Side-chain replacements in a nanobody directed at a VapC family toxin

A helical methionine, with phenylalanines nearby and charged residues around them, marks the site addressed on this target, a VapC family toxin of a type II toxin-antitoxin system from Cyclobacteriaceae. The binder is a nanobody (VHH). All structures and binding effects described here come from computation, and none has been measured.

Target sequence: MNKMLFDANVLLDFFLERNPHPEKIEKLFSLIDNKTVEGYVTVSILQICAYYLTSAKGVEVAKEVLEMIILKFQLLEGTKKTVLNALKSEHRDIEDAIHYFIAVEYEMNAIVTLDKNFIKLSSRYLPIYSPSDLLRVLG

Starting nanobody: DVQLQASGGGSVQAGGSLRLSCVASQNTSRYFATGWYRQVPGSQRERVALIDGGNTIYAGSVEGRFTISRDNAKNSIYLQMNNLKPEDSAVYYCRAIGPRFYWGQGTQVTVSS

Co-folded model of the target and the binder:
Amino acid sequence: MNKMLFDANVLLDFFLERNPHPEKIEKLFSLIDNKTVEGYVTVSILQICAYYLTSAKGVEVAKEVLEMIILKFQLLEGTKKTVLNALKSEHRDIEDAIHYFIAVEYEMNAIVTLDKNFIKLSSRYLPIYSPSDLLRVLG
Amino acid sequence: DVQLQASGGGSVQAGGSLRLSCVASQNTSRYFATGWYRQVPGSQRERVALIDGGNTIYAGSVEGRFTISRDNAKNSIYLQMNNLKPEDSAVYYCRAIGPRFYWGQGTQVTVSS
């Protein structure tokens, strides 16, 4: 079972060419294509992507990319319970905490992010990987 | 530098069929998604079909009549267009999105009544 919640920065790194070597992220997307990984994003992750894609590439390209994201990824939303659990946690980044508890509620097997502080929340029960580390674990 | 080369357009009577092909300069498995768009003069390009590895989406006006497919070994994306209608007349463009965003050259489809 390889259900993975992808943080916005992974998608944005790819679509905004923030990393000149996108091969690892391309490989992860190919694993979603062949069903080795089930890719998930939240609605708020889509909203973050929409903001930055519109700013960088204009609204029509942003809509196009978002349509393609929802073709490849499944959507999750949090509940009141998930938000309350996040607010009770000791994690100082409220957004990361909310995504963490959404991943727990929907039984994700991991979170994929480029945020080093988010990776520090990683545990045996919910690993949080960079793209590079995830590929190493899966290979 | 031409990244996507589309072909297969032409003239056909209503009810006929055409198959569009688009050959990419790189393996199509490297793109996040690929598809076909069309444009009539005076309108914006509209999405006809998209495909990633296992998922497809179609414009409602073509669903059941058009089939998108992708052959990664041949670096090609196809659009099979059946039961063509005059309102399908347009310039058709293939599209690929990855780290960079590419349009193919248009290919004209003309459907006469």

Residues are numbered sequentially along each chain, without an antibody numbering scheme. The methionine is target Met68, which initially meets binder Phe32, Ala33, Leu50 and Ile97. Each round alters the nanobody and is compared with the parent, the best design up to that point.

Round 1 makes two CDR3 replacements, R100I and F101I. Arg100 forms a salt bridge with target Glu17, while Phe101 rests against target Phe15, Lys57, Val61 and Val65. Predicted affinity decreases sharply, and the variant cannot be placed reliably on the toxin. Losing the charge pair, the broad aromatic surface or both could be responsible.

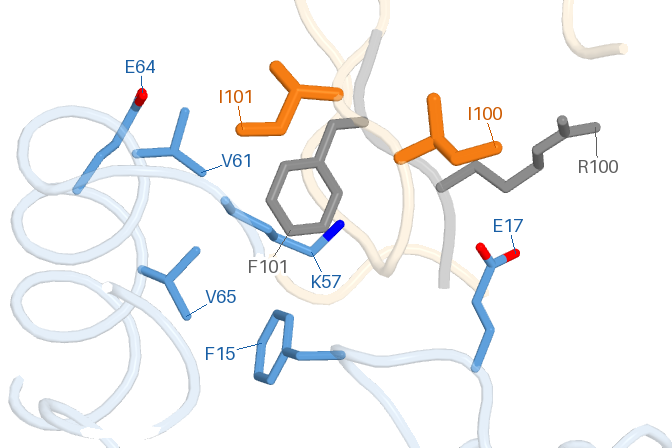
F101I and R100I near target Phe15, Glu17, Lys57, Val61 and Val65, with old side chains in gray, new ones in orange and target residues in blue. Dashes in these pictures mark polar contacts in a single prediction; the text counts only contacts that most of the models share.

Round 2 tests F101E alone, changing the ring that covers target Phe15, Val61, Val65 and part of Lys57. The variant is expected to be a much weaker binder. Glu101 makes no lasting contact, and binder Ile97 also leaves target Phe15. Despite the nearby lysine, this patch is mostly nonpolar and probably offers too little to repay stripping water from a carboxylate.

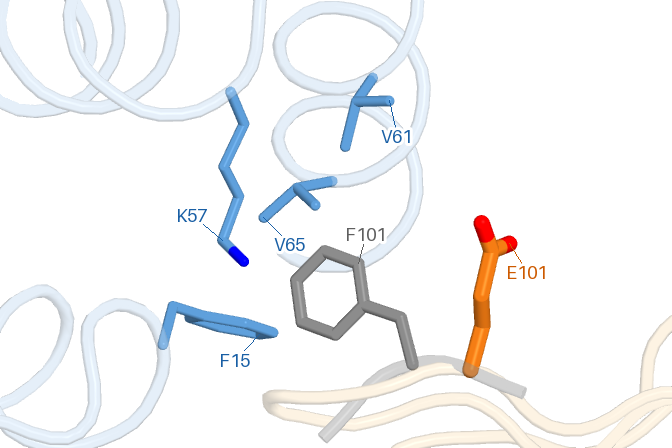
F101E with target Phe15, Lys57, Val61 and Val65.

Round 3 pairs G53Y in CDR2 with R100F. Gly53 only grazes target Asp33, and Arg100 pairs with target Glu17. A large decrease in predicted affinity follows, with no dependable model of the complex. Tyrosine may crowd a spot suited to glycine, and phenylalanine cannot balance the glutamate's charge, but the two effects are not separated.

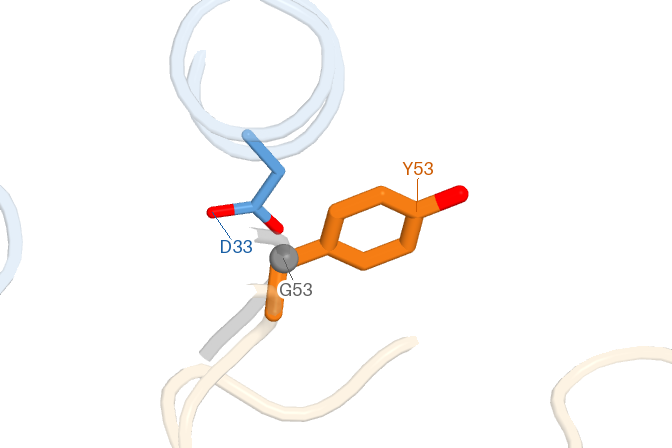
G53Y beside target Asp33.

Round 4 combines F32N in CDR1 with G98E in CDR3. Phe32 sits among target Phe14, Phe15, Phe29, Met68, Ile69, Lys72 and Phe73, and its backbone hydrogen-bonds to Lys72. Gly98 brushes target Phe14 and Phe15. This design is expected to be a far weaker binder, and its position on the target is uncertain. Both replacements bring polar groups to a hydrophobic surface, and asparagine would also leave much of the pocket empty.

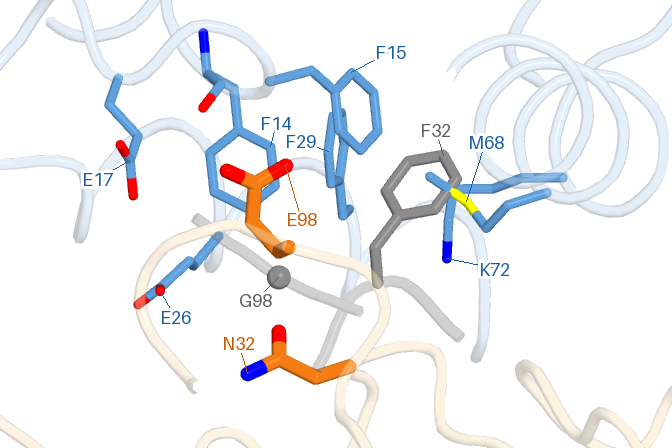
F32N and G98E with target residues including Phe14, Phe15, Phe29, Met68 and Lys72.

Round 5 introduces D52S in CDR2 together with R100K. Asp52 touches target Leu71 and forms a salt bridge with Lys72, but also lies close to the like-charged target Asp33. Arg100 pairs with target Glu17. Predicted affinity increases, and both replacements enter the parent. Ser52 keeps the Leu71 contact and hydrogen-bonds to Lys72, while Lys100 preserves the Glu17 salt bridge. Target Asp33 now engages the backbone of binder Gly53 and the side chain of framework Arg70. Relief of repulsion near Asp33 is a plausible explanation, although Lys100 may contribute.

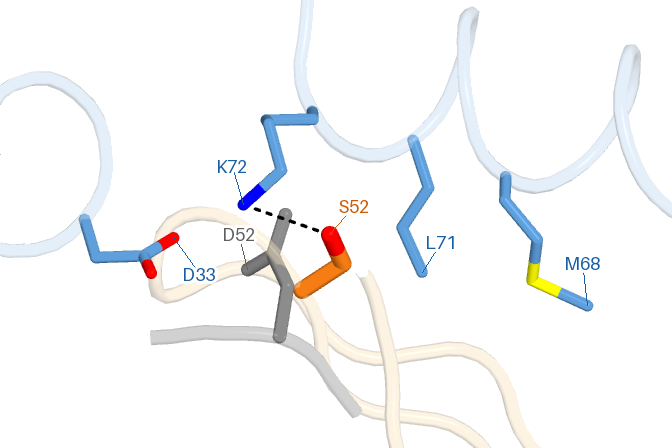
D52S among target Asp33, Met68, Leu71 and Lys72.

Round 6 tries R30Y in CDR1 and G53D. Arg30 lies against target Glu26 in a salt bridge, and the Gly53 backbone hydrogen-bonds to target Asp33. Predicted affinity decreases steeply, and no trustworthy binding arrangement emerges. The pair removes a positive charge beside one target acid and adds a negative charge beside another, either of which could be costly.

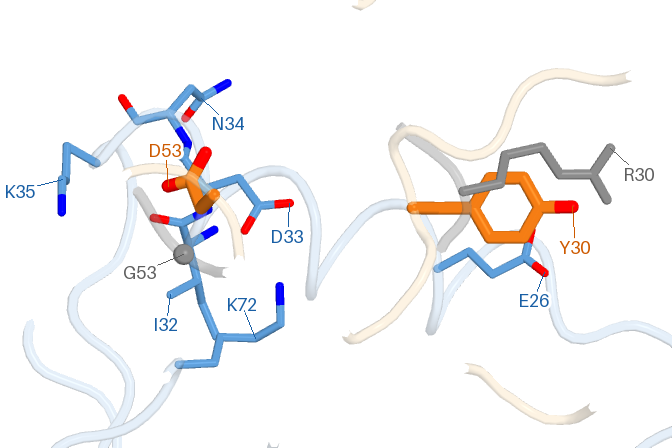
G53D and R30Y, with the variant laid onto the parent's pose, near target Glu26, Asp33, Lys35 and Lys72.

In round 7, R30H alters the partner of target Glu26, and N55Q alters a CDR2 residue that touches target Leu71 and hydrogen-bonds to its backbone. The result is expected to be a much weaker binder. His30 hardly reaches Glu26, Gln55 touches Leu71 without the hydrogen bond, and the links from binder Gly53 and Arg70 to target Asp33 disappear. Histidine is probably too short and too weakly charged to stand in for arginine, and glutamine may overshoot the backbone, but neither is tested alone here.

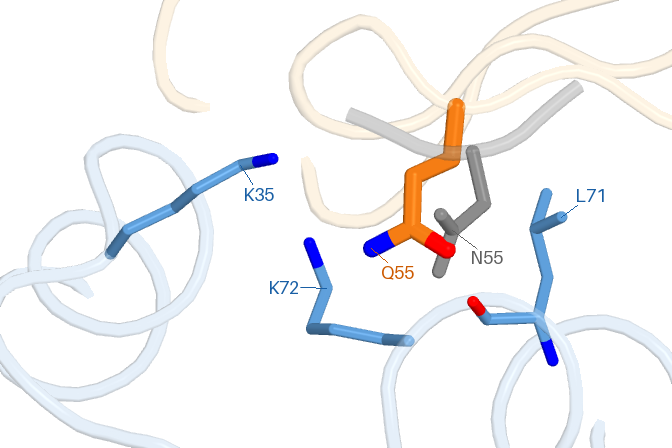
N55Q near target Lys35, Leu71 and Lys72.

Round 8 makes the single replacement N55M, again at the asparagine bonded to the target Leu71 backbone. There is a large decrease in predicted affinity. Met55 still lies against Leu71 but cannot donate a hydrogen bond. Since glutamine also keeps the contact and loses the bond, the position seems to need a polar group at asparagine's particular reach.

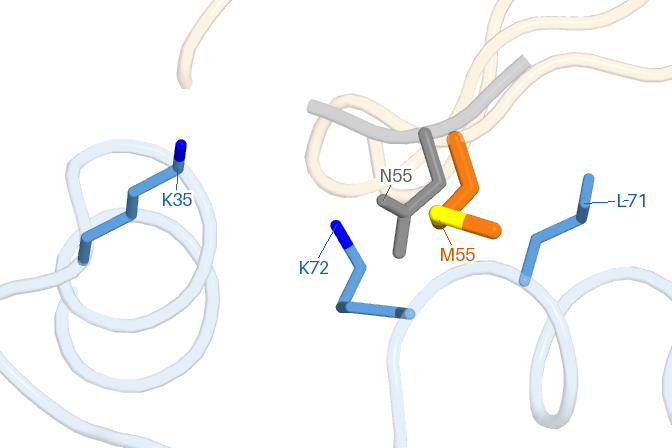
N55M with target Lys35, Leu71 and Lys72.

Round 9 brings together T34L in CDR1, I57S in CDR2 and I97F in CDR3. Thr34 has no persistent target contact, Ile57 leans on target Leu71, and Ile97 on target Met68. The variant is expected to be a stronger binder and becomes the parent. Phe97 lies against target Glu64 and Met68, and binder Phe101 now reaches Met68 too. Leu34 stays clear of the target, and Ser57 only skims Leu71. Fuller aromatic cover of the methionine may be the benefit, though no single replacement can be credited.

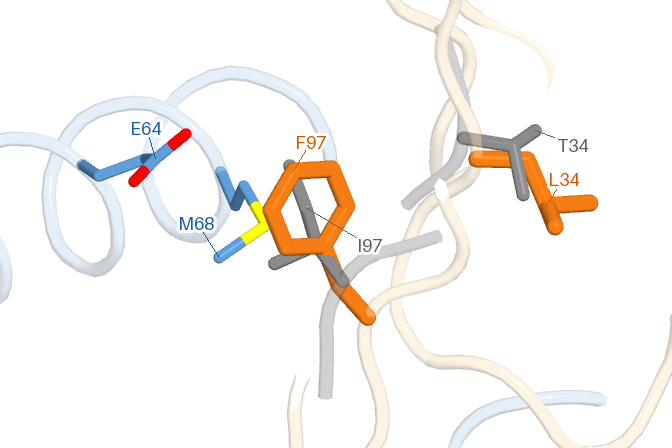
I97F and T34L, shown with target Glu64 and Met68.

Round 10 places tyrosines in CDR2 and CDR3 with L50Y, R95Y and G98Y. Leu50 contacts target Met68 and Leu71, Arg95 forms a salt bridge with target Glu64, and Gly98 lightly touches target Phe14 and Phe15. Predicted affinity decreases. Tyr50 keeps the leucine's contacts and hydrogen-bonds to the target Glu67 backbone, Tyr95 trades the salt bridge for contact with Met68, and Tyr98 meets Phe14 and hydrogen-bonds to target Glu26. The added contacts do not explain the decline, but binder Phe32 loses touch with target Leu11, so the extra bulk may disturb its seating.

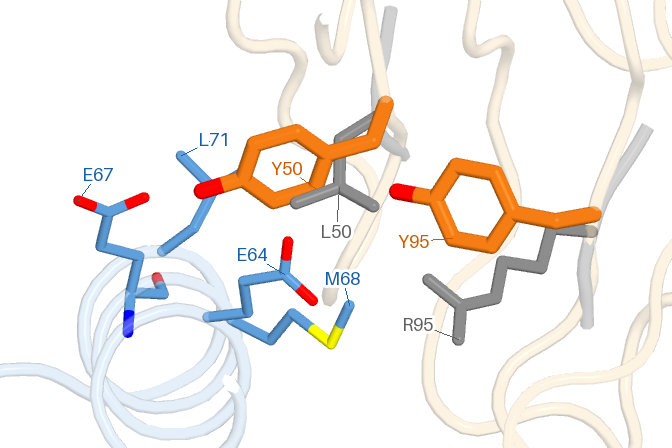
L50Y and R95Y near target Glu64, Glu67, Met68 and Leu71.

Round 11 changes CDR2 through L50P, G53A and T56Y. Leu50 rests on target Met68 and Leu71, the Gly53 backbone hydrogen-bonds to target Asp33 and Lys35, and Thr56 grazes Leu71. This combination is expected to be a far weaker binder. Pro50 has no stable contact and Ala53 lacks the glycine's hydrogen bonds, although Tyr56 bonds to the backbone of target Ile70 and Leu71. Proline and alanine both restrict backbone shape and may distort the loop.

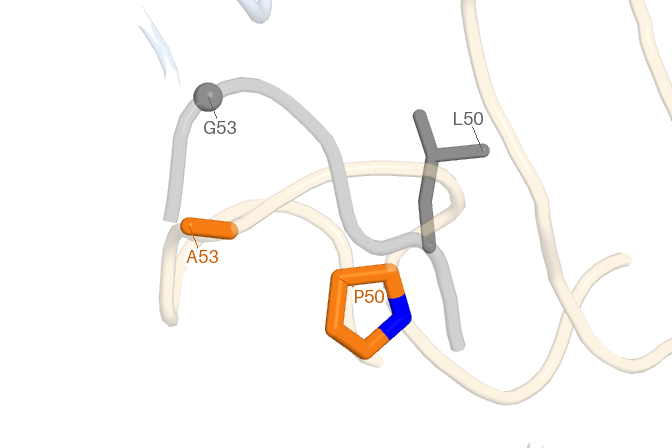
G53A and L50P, with the old binder laid onto the new pose and no target residue close enough to be drawn.

Round 12 examines G53M by itself, at the glycine whose backbone bonds to target Asp33 and Lys35. Predicted affinity decreases greatly. Met53 touches Asp33, but the hydrogen bonds are gone, as is the salt bridge from binder Arg70 to Asp33. Taken with the tyrosine, aspartate and alanine variants, this suggests that the loop needs glycine's small size or flexibility to bring its backbone to the target.

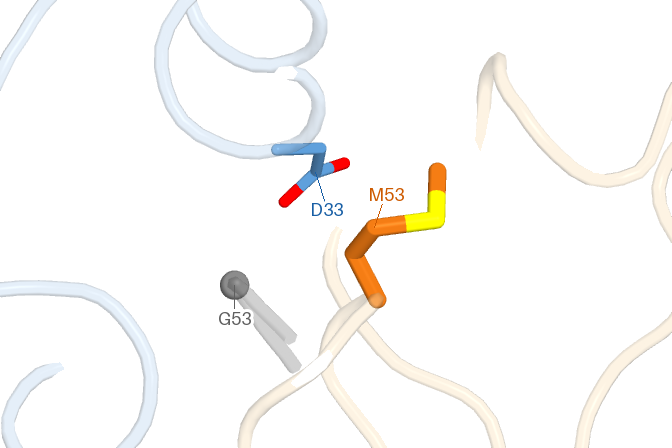
G53M beside target Asp33, with the old binder laid onto the new pose.

Round 13 applies F32D, L50V and S57L. Phe32 fills the pocket lined by target Leu11, Phe14, Phe15, Phe29, Met68, Ile69 and Phe73. Leu50 contacts target Met68 and Leu71, and Ser57 skims Leu71. The variant is expected to be a much weaker binder, and its complex cannot be modelled with confidence. A carboxylate in the hydrophobic pocket is the likeliest cause, though the other replacements may add to it.

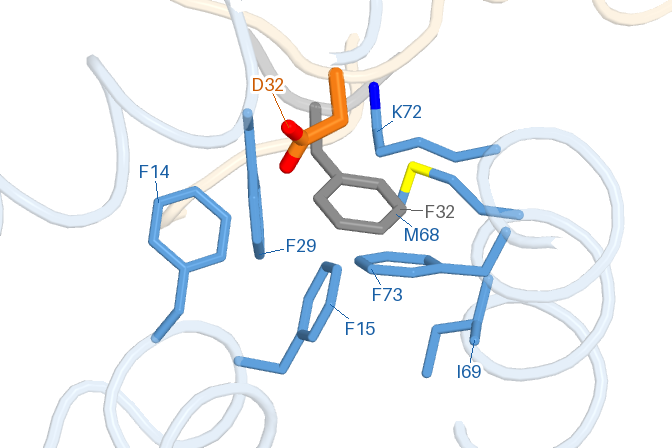
F32D among target Phe14, Phe15, Phe29, Met68, Ile69, Lys72 and Phe73.

Round 14 tests T28I, at a CDR1 threonine with no lasting target contact. Predicted affinity increases, and the replacement is carried forward. Ile28 also stays off the target, and the only gain is a contact between binder Pro99 and target Glu17. The contacts do not account well for this result, which might reflect a change in loop shape.

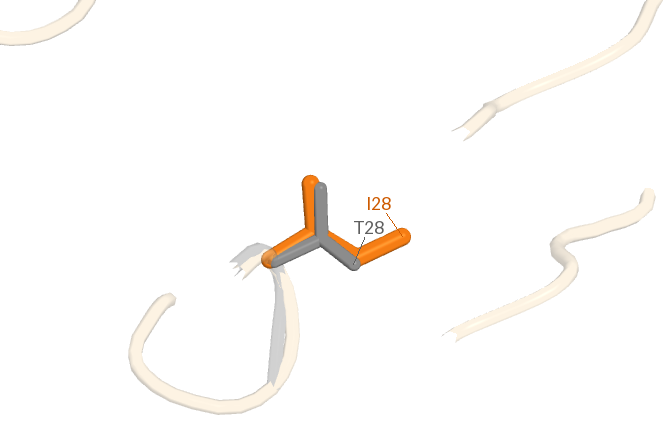
T28I, with no target residue close enough to be drawn.

Round 15 joins S52T and R95Q. Ser52 touches target Leu71 and hydrogen-bonds to Lys72, while Arg95 pairs with target Glu64. Predicted affinity is essentially unchanged, and the parent is retained. Thr52 reproduces the serine's contacts. Gln95 gives up the salt bridge, while binder Phe97 gains contact with target Phe15 and Val65. The salt bridge therefore appears dispensable here, perhaps because other contacts compensate.

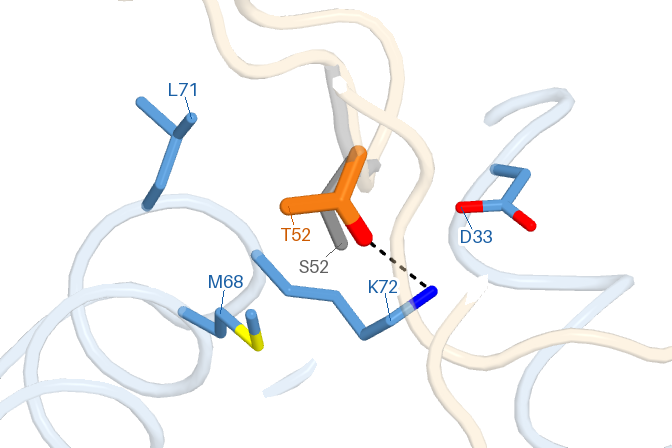
S52T with target Asp33, Met68, Leu71 and Lys72.

Round 16 makes the CDR3 replacement P99S, where proline touches target Phe14, Glu17 and Pro22. The variant is expected to bind about as well as the parent, which stays in place. Ser99 keeps only the Phe14 contact, suggesting that the proline's other contacts and its rigidity add little.

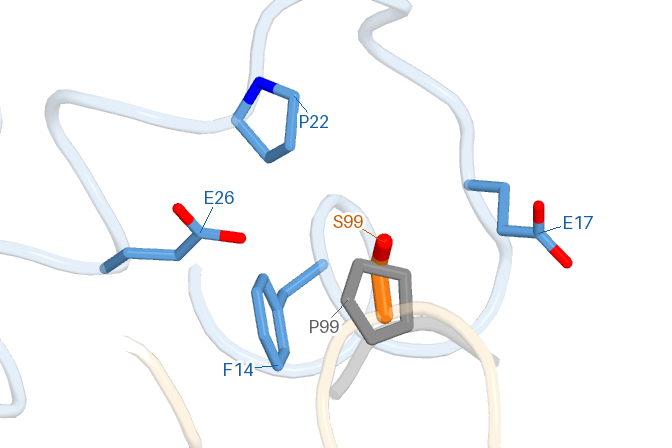
P99S near target Phe14, Glu17, Pro22 and Glu26.

Round 17 combines R30S and A33G in CDR1 with K100N. Arg30 and Lys100 form salt bridges with target Glu26 and Glu17, respectively, and Ala33 touches target Met68. This design is expected to be a weaker binder. Ser30 and Gly33 scarcely reach their former partners, Asn100 offers Glu17 only a neutral hydrogen bond, and binder Leu50 slips off Met68 and Leu71. The lost charge pairs and thinner cover of the methionine could each contribute.

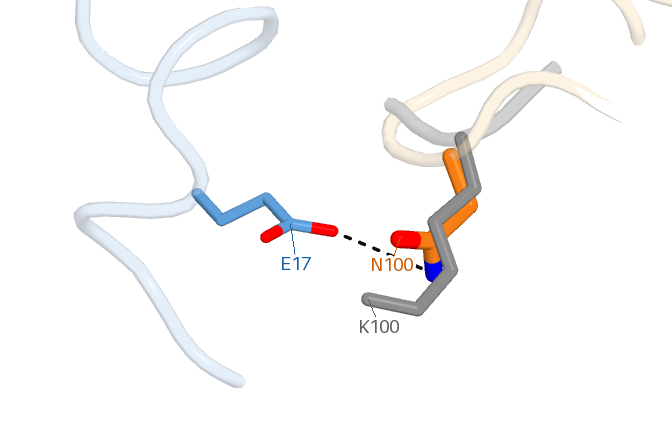
K100N beside target Glu17.

The best design overall comes from round 14 and carries T28I, T34L, D52S, I57S, I97F and R100K. It is expected to be a much stronger binder than the starting nanobody, and its interface is modelled with confidence.

Final nanobody: DVQLQASGGGSVQAGGSLRLSCVASQNISRYFALGWYRQVPGSQRERVALISGGNTSYAGSVEGRFTISRDNAKNSIYLQMNNLKPEDSAVYYCRAFGPKFYWGQGTQVTVSS

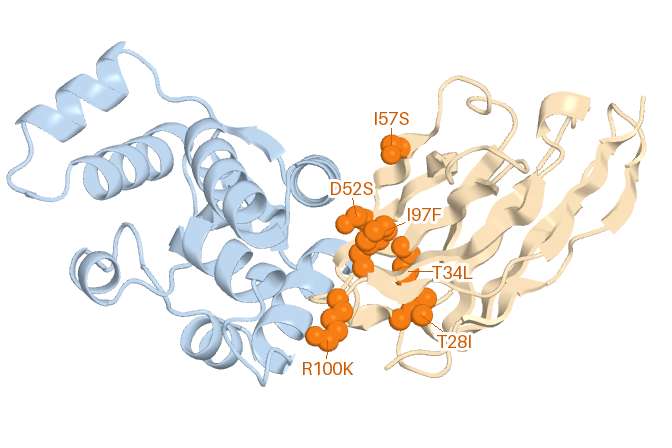
The whole final complex, with the target in pale blue, the binder in pale orange and side chains that differ from the start as orange spheres.

Against this target, the predictions favor a hydrophobic center. Binder Phe32 fills the pocket around target Phe14, Phe15, Phe29 and Phe73, while Ala33, Leu50, Phe97 and Phe101 cover target Met68. In CDR2 they favor a small neutral hydroxyl residue at binder position 52 for target Lys72, glycine at 53 for a backbone bond to Asp33, and asparagine at 55 for the Leu71 backbone. At the rim they favor positive side chains at binder positions 30 and 100, facing target Glu26 and Glu17, although these were changed only alongside other positions. Framework Tyr37, Arg47 and Arg70 meet target Glu64, Glu67 and Asp33 but were never varied. Binder positions 95 and 99 appear more tolerant, and isoleucine is favored at 28 without touching the target.

The predictions argue against polar or acidic residues at binder position 32, an acid at 101 or near target Asp33, any side chain at 53, and longer residues at 55. They also give no support to adding bulk for its own sake, since the contacts gained can come with a poorer fit elsewhere.